# Nanobody substitutions against a glycogen debranching enzyme domain protein

The target was the glycogen debranching enzyme bacterial and archaeal type N-terminal domain-containing protein.

Target sequence: MSINFGREICGDHTKAEEYEWLVTNGIGGYASGTLSGMLTRRYHGLLVGALKPPLERSLLLSKLDETVKYRDKYYPIHTNRWEDGTIEPSGYQNIESFTLEGTIPKWSFACADALLQKRIWMQHGQNTTYIQYALERGSSPIKLSIKALVNYRDYHGNTIDLSGNKSKL

Starting nanobody, numbered sequentially rather than by an antibody scheme: QVQLQESGGGLVQPGGSLRLSCAASGFTLSHAIMSWVRQAPGEGREWVSSIASIGNIPYYADSVKGRFTIARDNVKNTLYLLMDSLKSDDTAVYYCARGGPNGIADSWGQGTQVTVSS

Predicted complex (target, then binder):
Amino acid sequence: MSINFGREICGDHTKAEEYEWLVTNGIGGYASGTLSGMLTRRYHGLLVGALKPPLERSLLLSKLDETVKYRDKYYPIHTNRWEDGTIEPSGYQNIESFTLEGTIPKWSFACADALLQKRIWMQHGQNTTYIQYALERGSSPIKLSIKALVNYRDYHGNTIDLSGNKSKL
Amino acid sequence: QVQLQESGGGLVQPGGSLRLSCAASGFTLSHAIMSWVRQAPGEGREWVSSIASIGNIPYYADSVKGRFTIARDNVKNTLYLLMDSLKSDDTAVYYCARGGPNGIADSWGQGTQVTVSS
Repeated sequence: MSINFGREICGDHTKAEEYEWLVTNGIGGYASGTLSGMLTRRYHGLLVGALKPPLERSLLLSKLDETVKYRDKYYPIHTNRWEDGTIEPSGYQNIESFTLEGTIPKWSFACADALLQKRIWMQHGQNTTYIQYALERGSSPIKLSIKALVNYRDYHGNTIDLSGNKSKL
Repeated sequence: QVQLQESGGGLVQPGGSLRLSCAASGFTLSHAIMSWVRQAPGEGREWVSSIASIGNIPYYADSVKGRFTIARDNVKNTLYLLMDSLKSDDTAVYYCARGGPNGIADSWGQGTQVTVSS
């Protein structure tokens, strides 16, 4: 049975933040998050390294905050919740669909007539996460702006909050 | 409020089978990433298996691949580990956890003992 979440699920932040995806490198390293891209669990991240004694740093990349510029308009494709409960930006509203290609999560973001796809997978056997953006449809070029959010967590389970943005956690 | 309760452990002969259960409460199990982790006496915790929320995609450590099956029953809100072809090396306390394959989890059960006596 194939997985295909449309706007009914993806466009509802309450539902989209509850469904979790997971990819692994086969040796205990992983990436995981929600449909909406909001981080809702302590264990979410885009690059969580395999733990092996002696300690390796486990959480190396928490999140990417992406914004598409297309024909002089801006379309966030990421979602954050602030401490006051506000959802800003509401990038989940631009998710047209989510599906799995085999085990690979793929988002399709609609930005006017442009369709931008995002896929995430890991290098087997290595602590490497690939994040691919592909423009599948559109009549003009896009500009993709990406902000990387990092967090440090040592082998002993200590967590250091994301630098410069406490409300995203 | 989140609680995980393992059961189904016991003593089994090599080559035997067991089914472990993990009853979950306080959250919808099918929405979260769930893992089994084991710990033999005097050893560190070893990841056994995880199941993704989306797609129900199972993942296994090499040491158990082909012998163990992770599954869940969304109606009963229960996670399972079906263990076949058990070896003495599988003797451990098995923990159910909400979290990733590297043993980072936000919730753990109390564990259930599996003993494979040769």

All structures and binding effects described here were computed predictions, not experimental measurements.

## Step 1: Ile57Tyr and Gly100Leu

In the starting binder, the first reference, Ile57 in CDR2 rested against target Thr103, while Gly100 in CDR3 grazed target Tyr30 and Tyr43. The Ile57Tyr/Gly100Leu variant's affinity was predicted to sink below the reference, and it was discarded.

Tyr57 kept the same partner, and Leu100 pressed against target Leu22 and Tyr30. Neighboring binder Pro101, however, lost target Gly28 and Tyr30. The leucine may have rearranged CDR3, although the two substitutions' effects could not be separated.

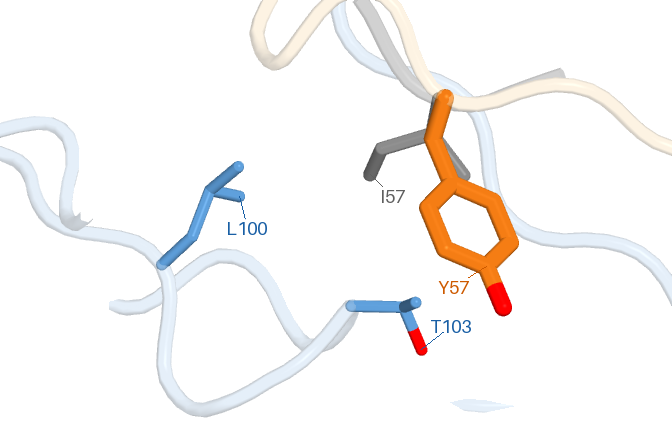
Ile57Tyr beside target Leu100 and Thr103, with the old side chain gray, the new one orange and target residues blue. These views use one predicted model apiece and draw its polar contacts as dashes; the text counts only contacts that most of the models share.

## Step 2: His31Asn and Pro101Phe

His31 in CDR1 hydrogen-bonded to target Glu18 and touched Tyr19, while Pro101 in CDR3 lay against target Leu22, Gly28 and Tyr30. Binding was modelled for His31Asn with Pro101Phe, which made little difference, so the reference stood.

Asn31 preserved the hydrogen bond but lost target Tyr19, and Phe101 traded target Leu22 for Thr24. These exchanges of similar contacts may have roughly cancelled.

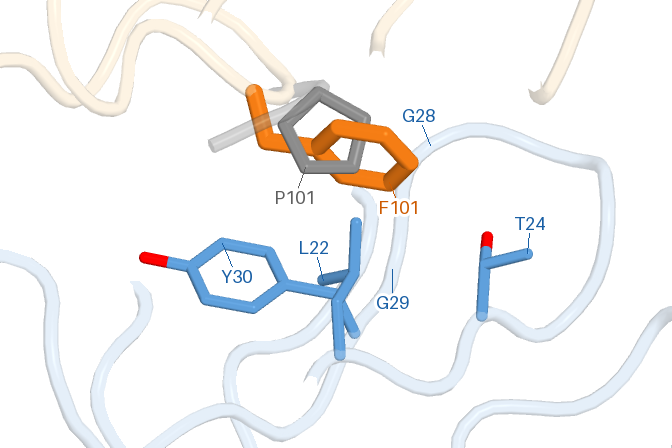
Pro101Phe with target Leu22, Thr24, Gly28 and Tyr30.

## Step 3: Ile33Lys

Consider Ile33Lys in CDR1, where the isoleucine contacted target Glu20, Leu22 and Tyr43, and its backbone hydrogen-bonded to Glu20. Relative to the reference, predicted affinity was sharply lowered, and the isoleucine stayed.

The variant could not be placed reliably on the target. A lysine might seem a good partner for target Glu20, but burying its charge between a leucine and a tyrosine probably cost more than any attraction repaid.

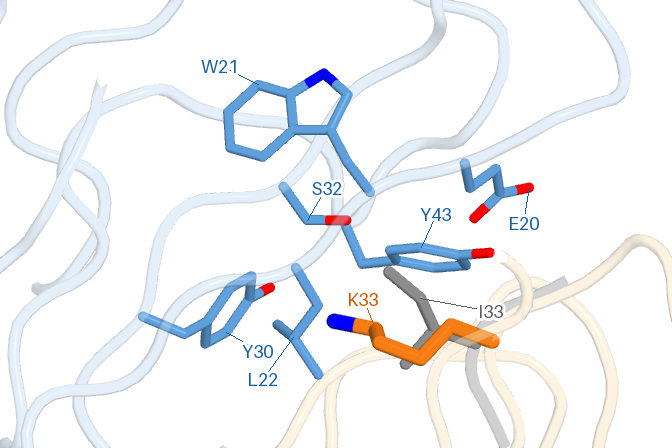
Ile33Lys with target Glu20, Leu22, Tyr30 and Tyr43.

## Step 4: Ser53Ala and Ile104Leu

Ser53 in CDR2 hydrogen-bonded to the backbone of target Glu20, and Ile104 in CDR3 leaned on target Tyr43. The Ser53Ala/Ile104Leu variant's predicted affinity rose above the reference, and both substitutions were carried forward.

Ala53 gave up the hydrogen bond but remained against target Glu20. Leu104 kept target Tyr43 and added Tyr30 and Val48. Leucine branches farther from the backbone than isoleucine, which may have suited this hydrophobic patch, though neither substitution was tested alone.

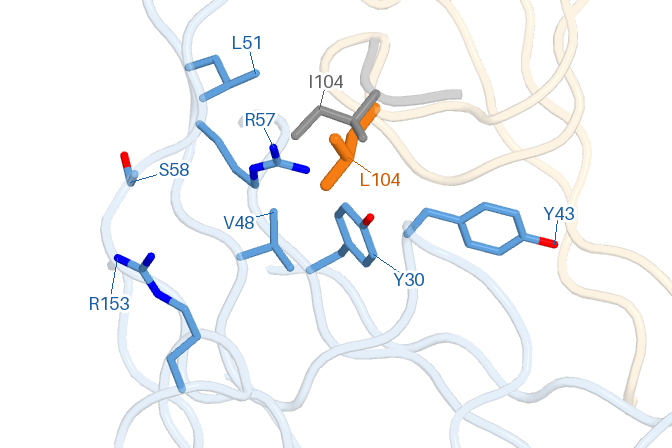
Ile104Leu with target Tyr30, Tyr43 and Val48.

## Step 5: Gly99Ala and Pro101Phe

Within CDR3, Gly99 brushed target Tyr43, and Pro101 now sat on target Gly28 and Tyr30. Gly99Ala was evaluated with Pro101Phe, and the pair hurt predicted binding. Neither was kept.

Ala99 made firmer contact with target Tyr43, Phe101 added target Thr24, and binder Asp106 formed a salt bridge with target Arg41. Yet binder Ile33 lost its contact with target Tyr43, suggesting that the added methyl group competed for that ring.

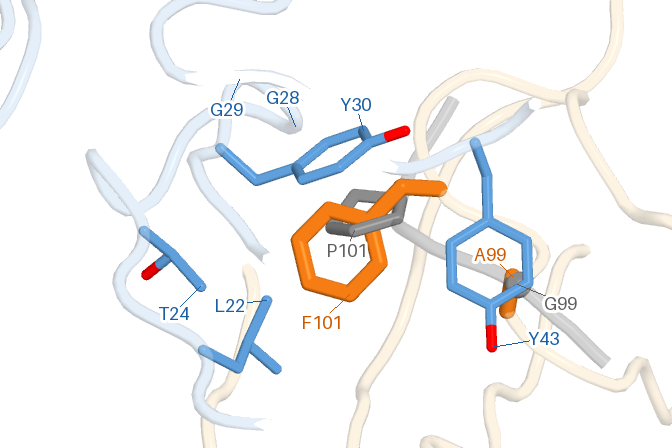
Gly99Ala and Pro101Phe with target Thr24, Gly28, Tyr30 and Tyr43.

## Step 6: Ala52Thr and Tyr59Asp

Consider Ala52Thr with Tyr59Asp, both in CDR2. Ala52 touched target Leu22, while Tyr59 lay against target Leu22 and Thr24 and hydrogen-bonded to the Leu22 backbone. Computed affinity was lowered relative to the reference, and the pair was dropped.

Thr52 retained its partner, but Asp59 only skimmed target Thr24. A short, charged aspartate probably could replace neither the ring's packing nor the hydroxyl's reach. Binder Ile33 also lost its hydrogen bond to target Glu20 and its contact with Tyr43.

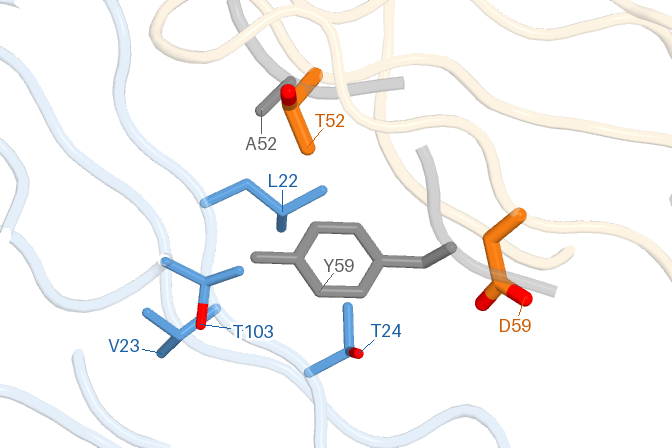
Ala52Thr and Tyr59Asp with target Leu22, Val23 and Thr24.

## Step 7: Gly55Ile and Asn102Tyr

Gly55 in CDR2 lightly touched target Ile3 and Leu100. Asn102 in CDR3 contacted target Gly28, Ala50 and Leu51 and hydrogen-bonded to the Gly49 backbone. The Gly55Ile/Asn102Tyr variant's predicted affinity fell below the reference, which was retained.

Ile55 reached target Ile3, Phe5 and Phe98, and Tyr102 bonded to the backbone of target Leu51 instead. The whole binder shifted, separating its Ala52 from target Leu22 and its Ile54 from target Phe5. The larger side chains apparently made their contacts at the expense of existing ones.

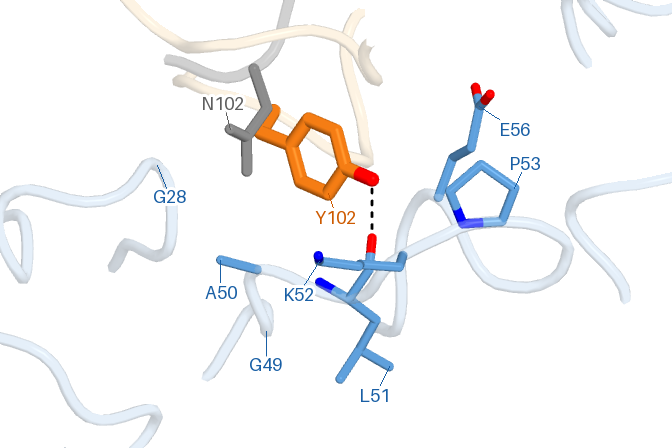
Asn102Tyr with target Gly28, Gly49, Ala50 and Leu51.

## Step 8: Gly99Ile and Pro101Phe

In the reference CDR3, Gly99 still grazed target Tyr43, and Pro101 met target Gly28 and Tyr30. Binding was modelled for Gly99Ile with Pro101Phe, which hurt it severely. Both were discarded.

No dependable bound arrangement emerged. This variant differed from that of step 5 only at position 99, so the steeper decline pointed to the isoleucine, probably too bulky for the space or the loop's shape.

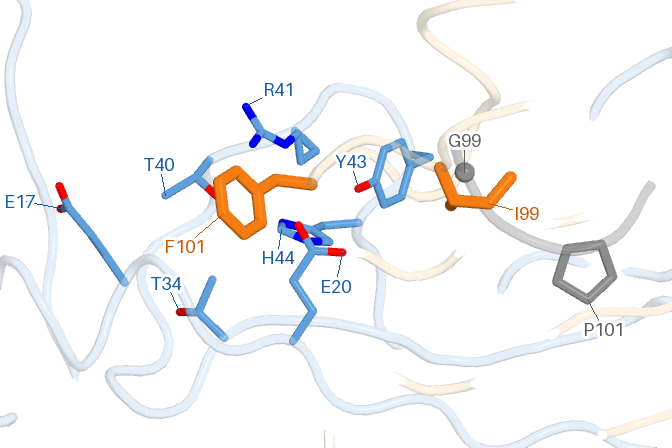
Gly99Ile and Pro101Phe laid onto the earlier design's pose, with target Glu20, Arg41 and Tyr43.

## Step 9: His31Lys and Ser50Val

Consider His31Lys in CDR1 with Ser50Val in CDR2. By now His31 made only glancing contact with target Glu18, Tyr19 and Glu20, and Ser50 scarcely reached target Leu22. Predicted affinity was raised, and this variant became the reference.

Lys31 formed a salt bridge with Glu18 on a target helix, and Val50 settled against target Leu22. One or both gains seemingly outweighed two lost hydrogen bonds, from binder Ile33 to target Glu20 and from binder Tyr59 to target Leu22.

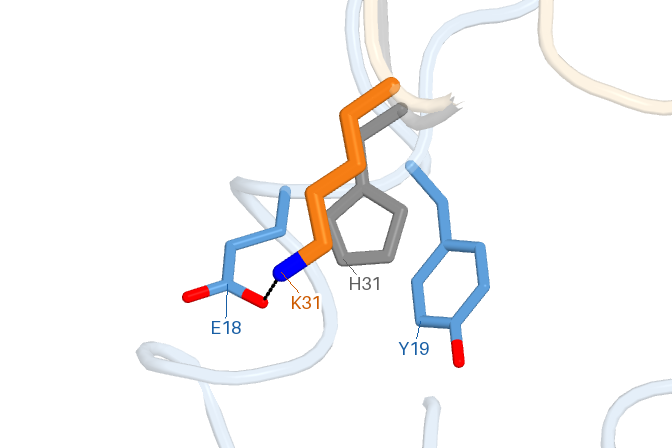
His31Lys with target Glu18 and Tyr19.

## Step 10: Gly55Ala and Gly100Ala

Gly55 in CDR2 lay just within reach of target Ile3 and Leu100, and Gly100 in CDR3 brushed target Tyr30 and Tyr43. The Gly55Ala/Gly100Ala variant's computed affinity sank below the reference, so both glycines stayed.

Ala55 contacted target Ile3 and Ala100 contacted target Tyr30. Binder Tyr59 regained its hydrogen bond, while binder Ala53 lost target Glu20. These contacts did not readily explain the decline. Possibly one loop needed a backbone conformation that glycine adopts more easily.

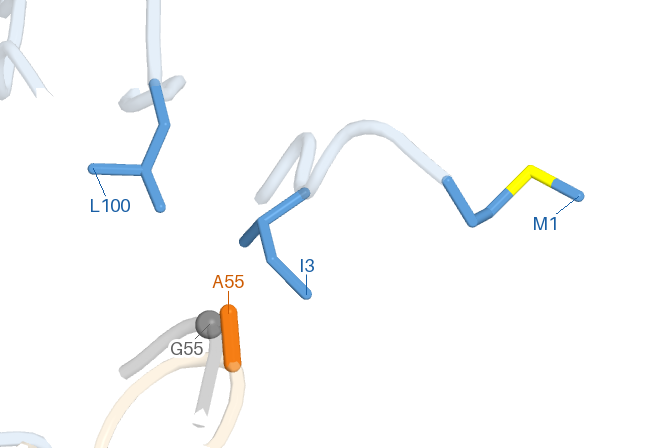
Gly55Ala with target Met1, Ile3 and Leu100.

## Step 11: Ile54Val and Gly103Asp

Ile54 in CDR2 nestled among target Ile3, Phe5, Tyr19, Glu20, Trp21, Leu35, Phe98 and Leu100, sharing a backbone-to-backbone hydrogen bond with Glu20. Gly103 in CDR3 hardly touched target Leu55. Ile54Val was evaluated with Gly103Asp, and the pair helped predicted binding. Both entered the reference.

Val54 lost target Trp21, Leu35 and Phe98 but preserved the backbone bond. Asp103 hydrogen-bonded to the side chain and backbone of target Ser58 and, through its own backbone, to target Arg42. This polar network plausibly compensated for the reduced packing, although neither substitution was isolated.

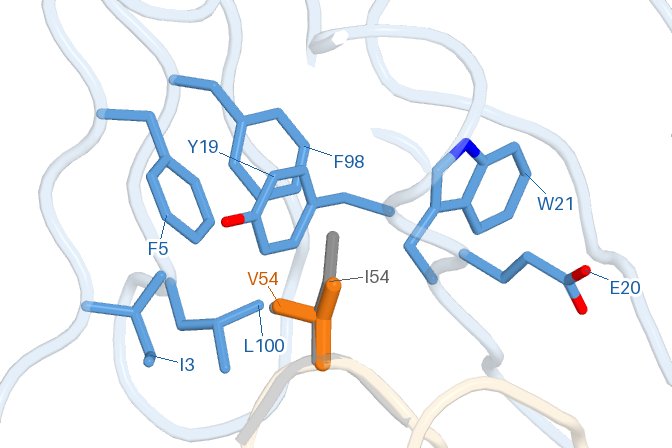
Ile54Val with target Ile3, Phe5, Tyr19, Glu20, Trp21, Phe98 and Leu100.

## Step 12: Val50Ser

Consider Val50Ser, which restored the original CDR2 residue where valine had rested on target Leu22. Relative to the reference, predicted affinity was raised, and the serine was carried forward.

Ser50 made little contact, but binder Tyr59 recovered its hydrogen bond to the target Leu22 backbone, and the backbone of binder Ile33 gained one to target Tyr43. Valine may have hindered these neighbors. The result also suggested that Lys31 drove the gain in step 9, although the background had since changed.

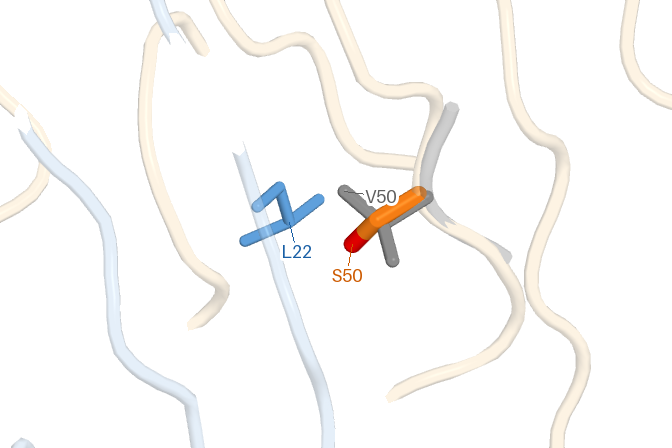
Val50Ser with target Leu22.

## Step 13: Ala52Ile and Asp106Phe

Ala52 in CDR2 abutted target Leu22, and Asp106 in CDR3 lay against target Arg42. The Ala52Ile/Asp106Phe variant's affinity was predicted to fall far below the reference, and it was set aside.

Ile52 added target Trp21 and Phe106 added target Tyr43. Meanwhile, binder Ile33 lost its hydrogen bond to that tyrosine, and binder Ala53 lost target Glu20. Either larger side chain could have crowded an already occupied surface.

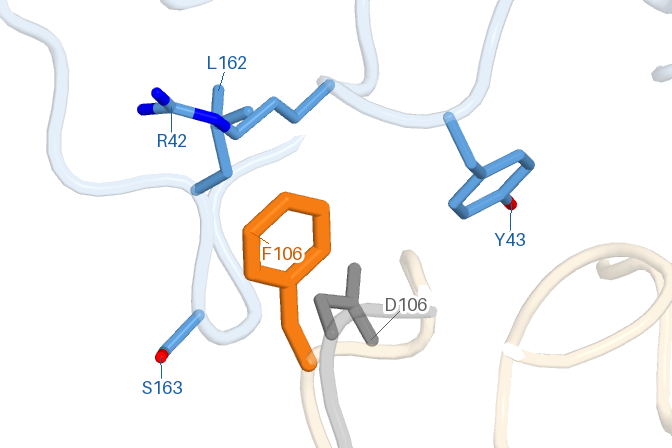
Asp106Phe with target Arg42, Tyr43, Leu162 and Ser163.

## Step 14: Gly99Leu and Asp103Leu

In CDR3, Gly99 skimmed target Tyr43, while Asp103 held its hydrogen bonds to target Arg42 and Ser58. Binding was modelled for Gly99Leu with Asp103Leu, which hurt it greatly. The reference was unchanged.

The complex was too uncertain for contacts to be assigned. Leucine at 103 could not supply aspartate's side-chain hydrogen bonds, and added bulk at 99 had accompanied earlier declines, so both may have contributed.

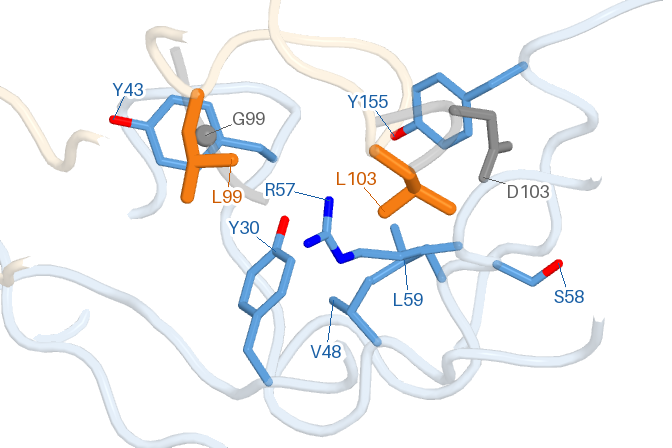
Gly99Leu and Asp103Leu with target Tyr30, Tyr43, Arg57 and Ser58.

## Step 15: Gly55Val and Tyr59Met

Consider Gly55Val with Tyr59Met in CDR2. Gly55 bordered target Ile3 and Leu100, while Tyr59 contacted target Leu22 and Thr24 and bonded to the Leu22 backbone. Predicted affinity was greatly lowered relative to the reference, and neither substitution was kept.

Met59 preserved the packing without the hydrogen bond, and Val55 pressed on target Leu100. Adjacent binder Val54 lost target Ile3 and Glu20, including its backbone bond, suggesting that a branched residue at 55 distorted the loop.

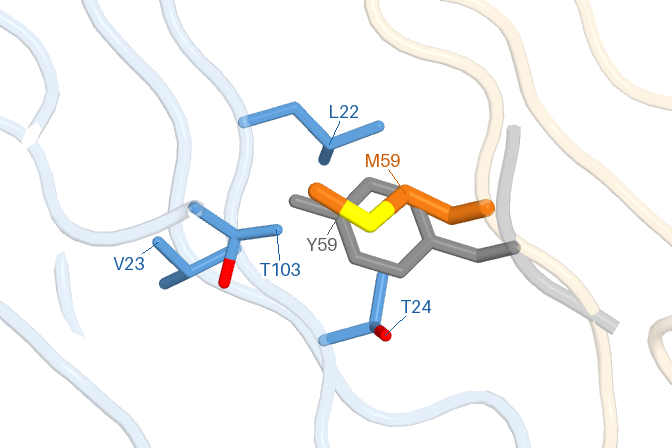
Tyr59Met with target Leu22, Val23 and Thr24.

## Step 16: Val54Tyr

Val54 in CDR2 sat among target Ile3, Phe5, Tyr19, Glu20 and Leu100, bonded backbone to backbone with Glu20. The Val54Tyr variant's predicted affinity dropped far below the reference, and the valine stayed.

Tyr54 retained target Ile3, Phe5 and Tyr19 but lost Leu100, Glu20 and the hydrogen bond. A site that accommodated isoleucine and valine was probably too tight for the ring.

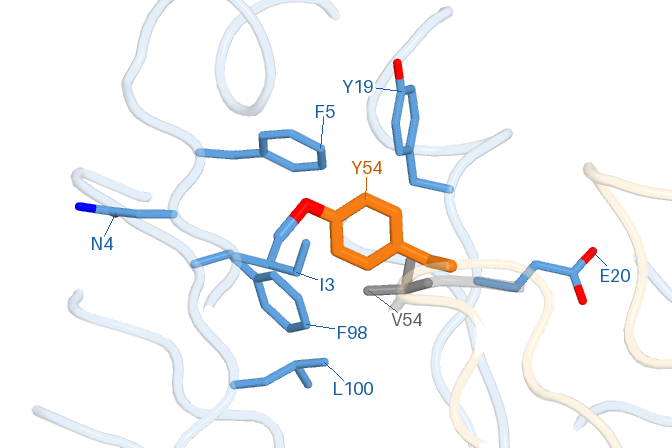
Val54Tyr with target Ile3, Phe5, Tyr19, Glu20 and Leu100.

## The final design and the target's preferences

The best design came from step 12 and was predicted to bind far better than the start. It carried His31Lys, Ser53Ala, Ile54Val, Gly103Asp and Ile104Leu.

Final sequence: QVQLQESGGGLVQPGGSLRLSCAASGFTLSKAIMSWVRQAPGEGREWVSSIAAVGNIPYYADSVKGRFTIARDNVKNTLYLLMDSLKSDDTAVYYCARGGPNDLADSWGQGTQVTVSS

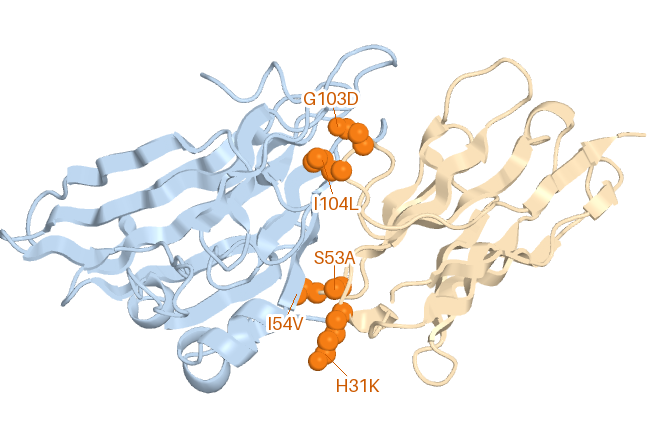
The final complex, with the target pale blue, the binder pale orange and side chains that differ from the start as orange spheres.

The predictions favored moderately sized aliphatic residues on the target's hydrophobic surfaces: binder Ile33 against target Leu22 and Tyr43, valine or isoleucine at 54 beside target Phe5 and Tyr19, and binder Leu104 against target Tyr43 and Val48. Around these, they favored well-placed polar groups, with Lys31 pairing with target Glu18, binder Tyr59 reaching the target Leu22 backbone, and binder Asp103 bonding to target Ser58. Several of these preferences rested on paired substitutions and remained inferences.

The clearest things to avoid were lysine at binder position 33 and tyrosine at 54, each strongly disfavored alone. The predictions also preferred serine to valine at 50, and every variant that enlarged binder Ala52, Gly55, Gly99 or Gly100 fared worse, though always alongside another substitution. Overall, they favored keeping those positions small, since extra contacts there tended to come at a neighbor's expense.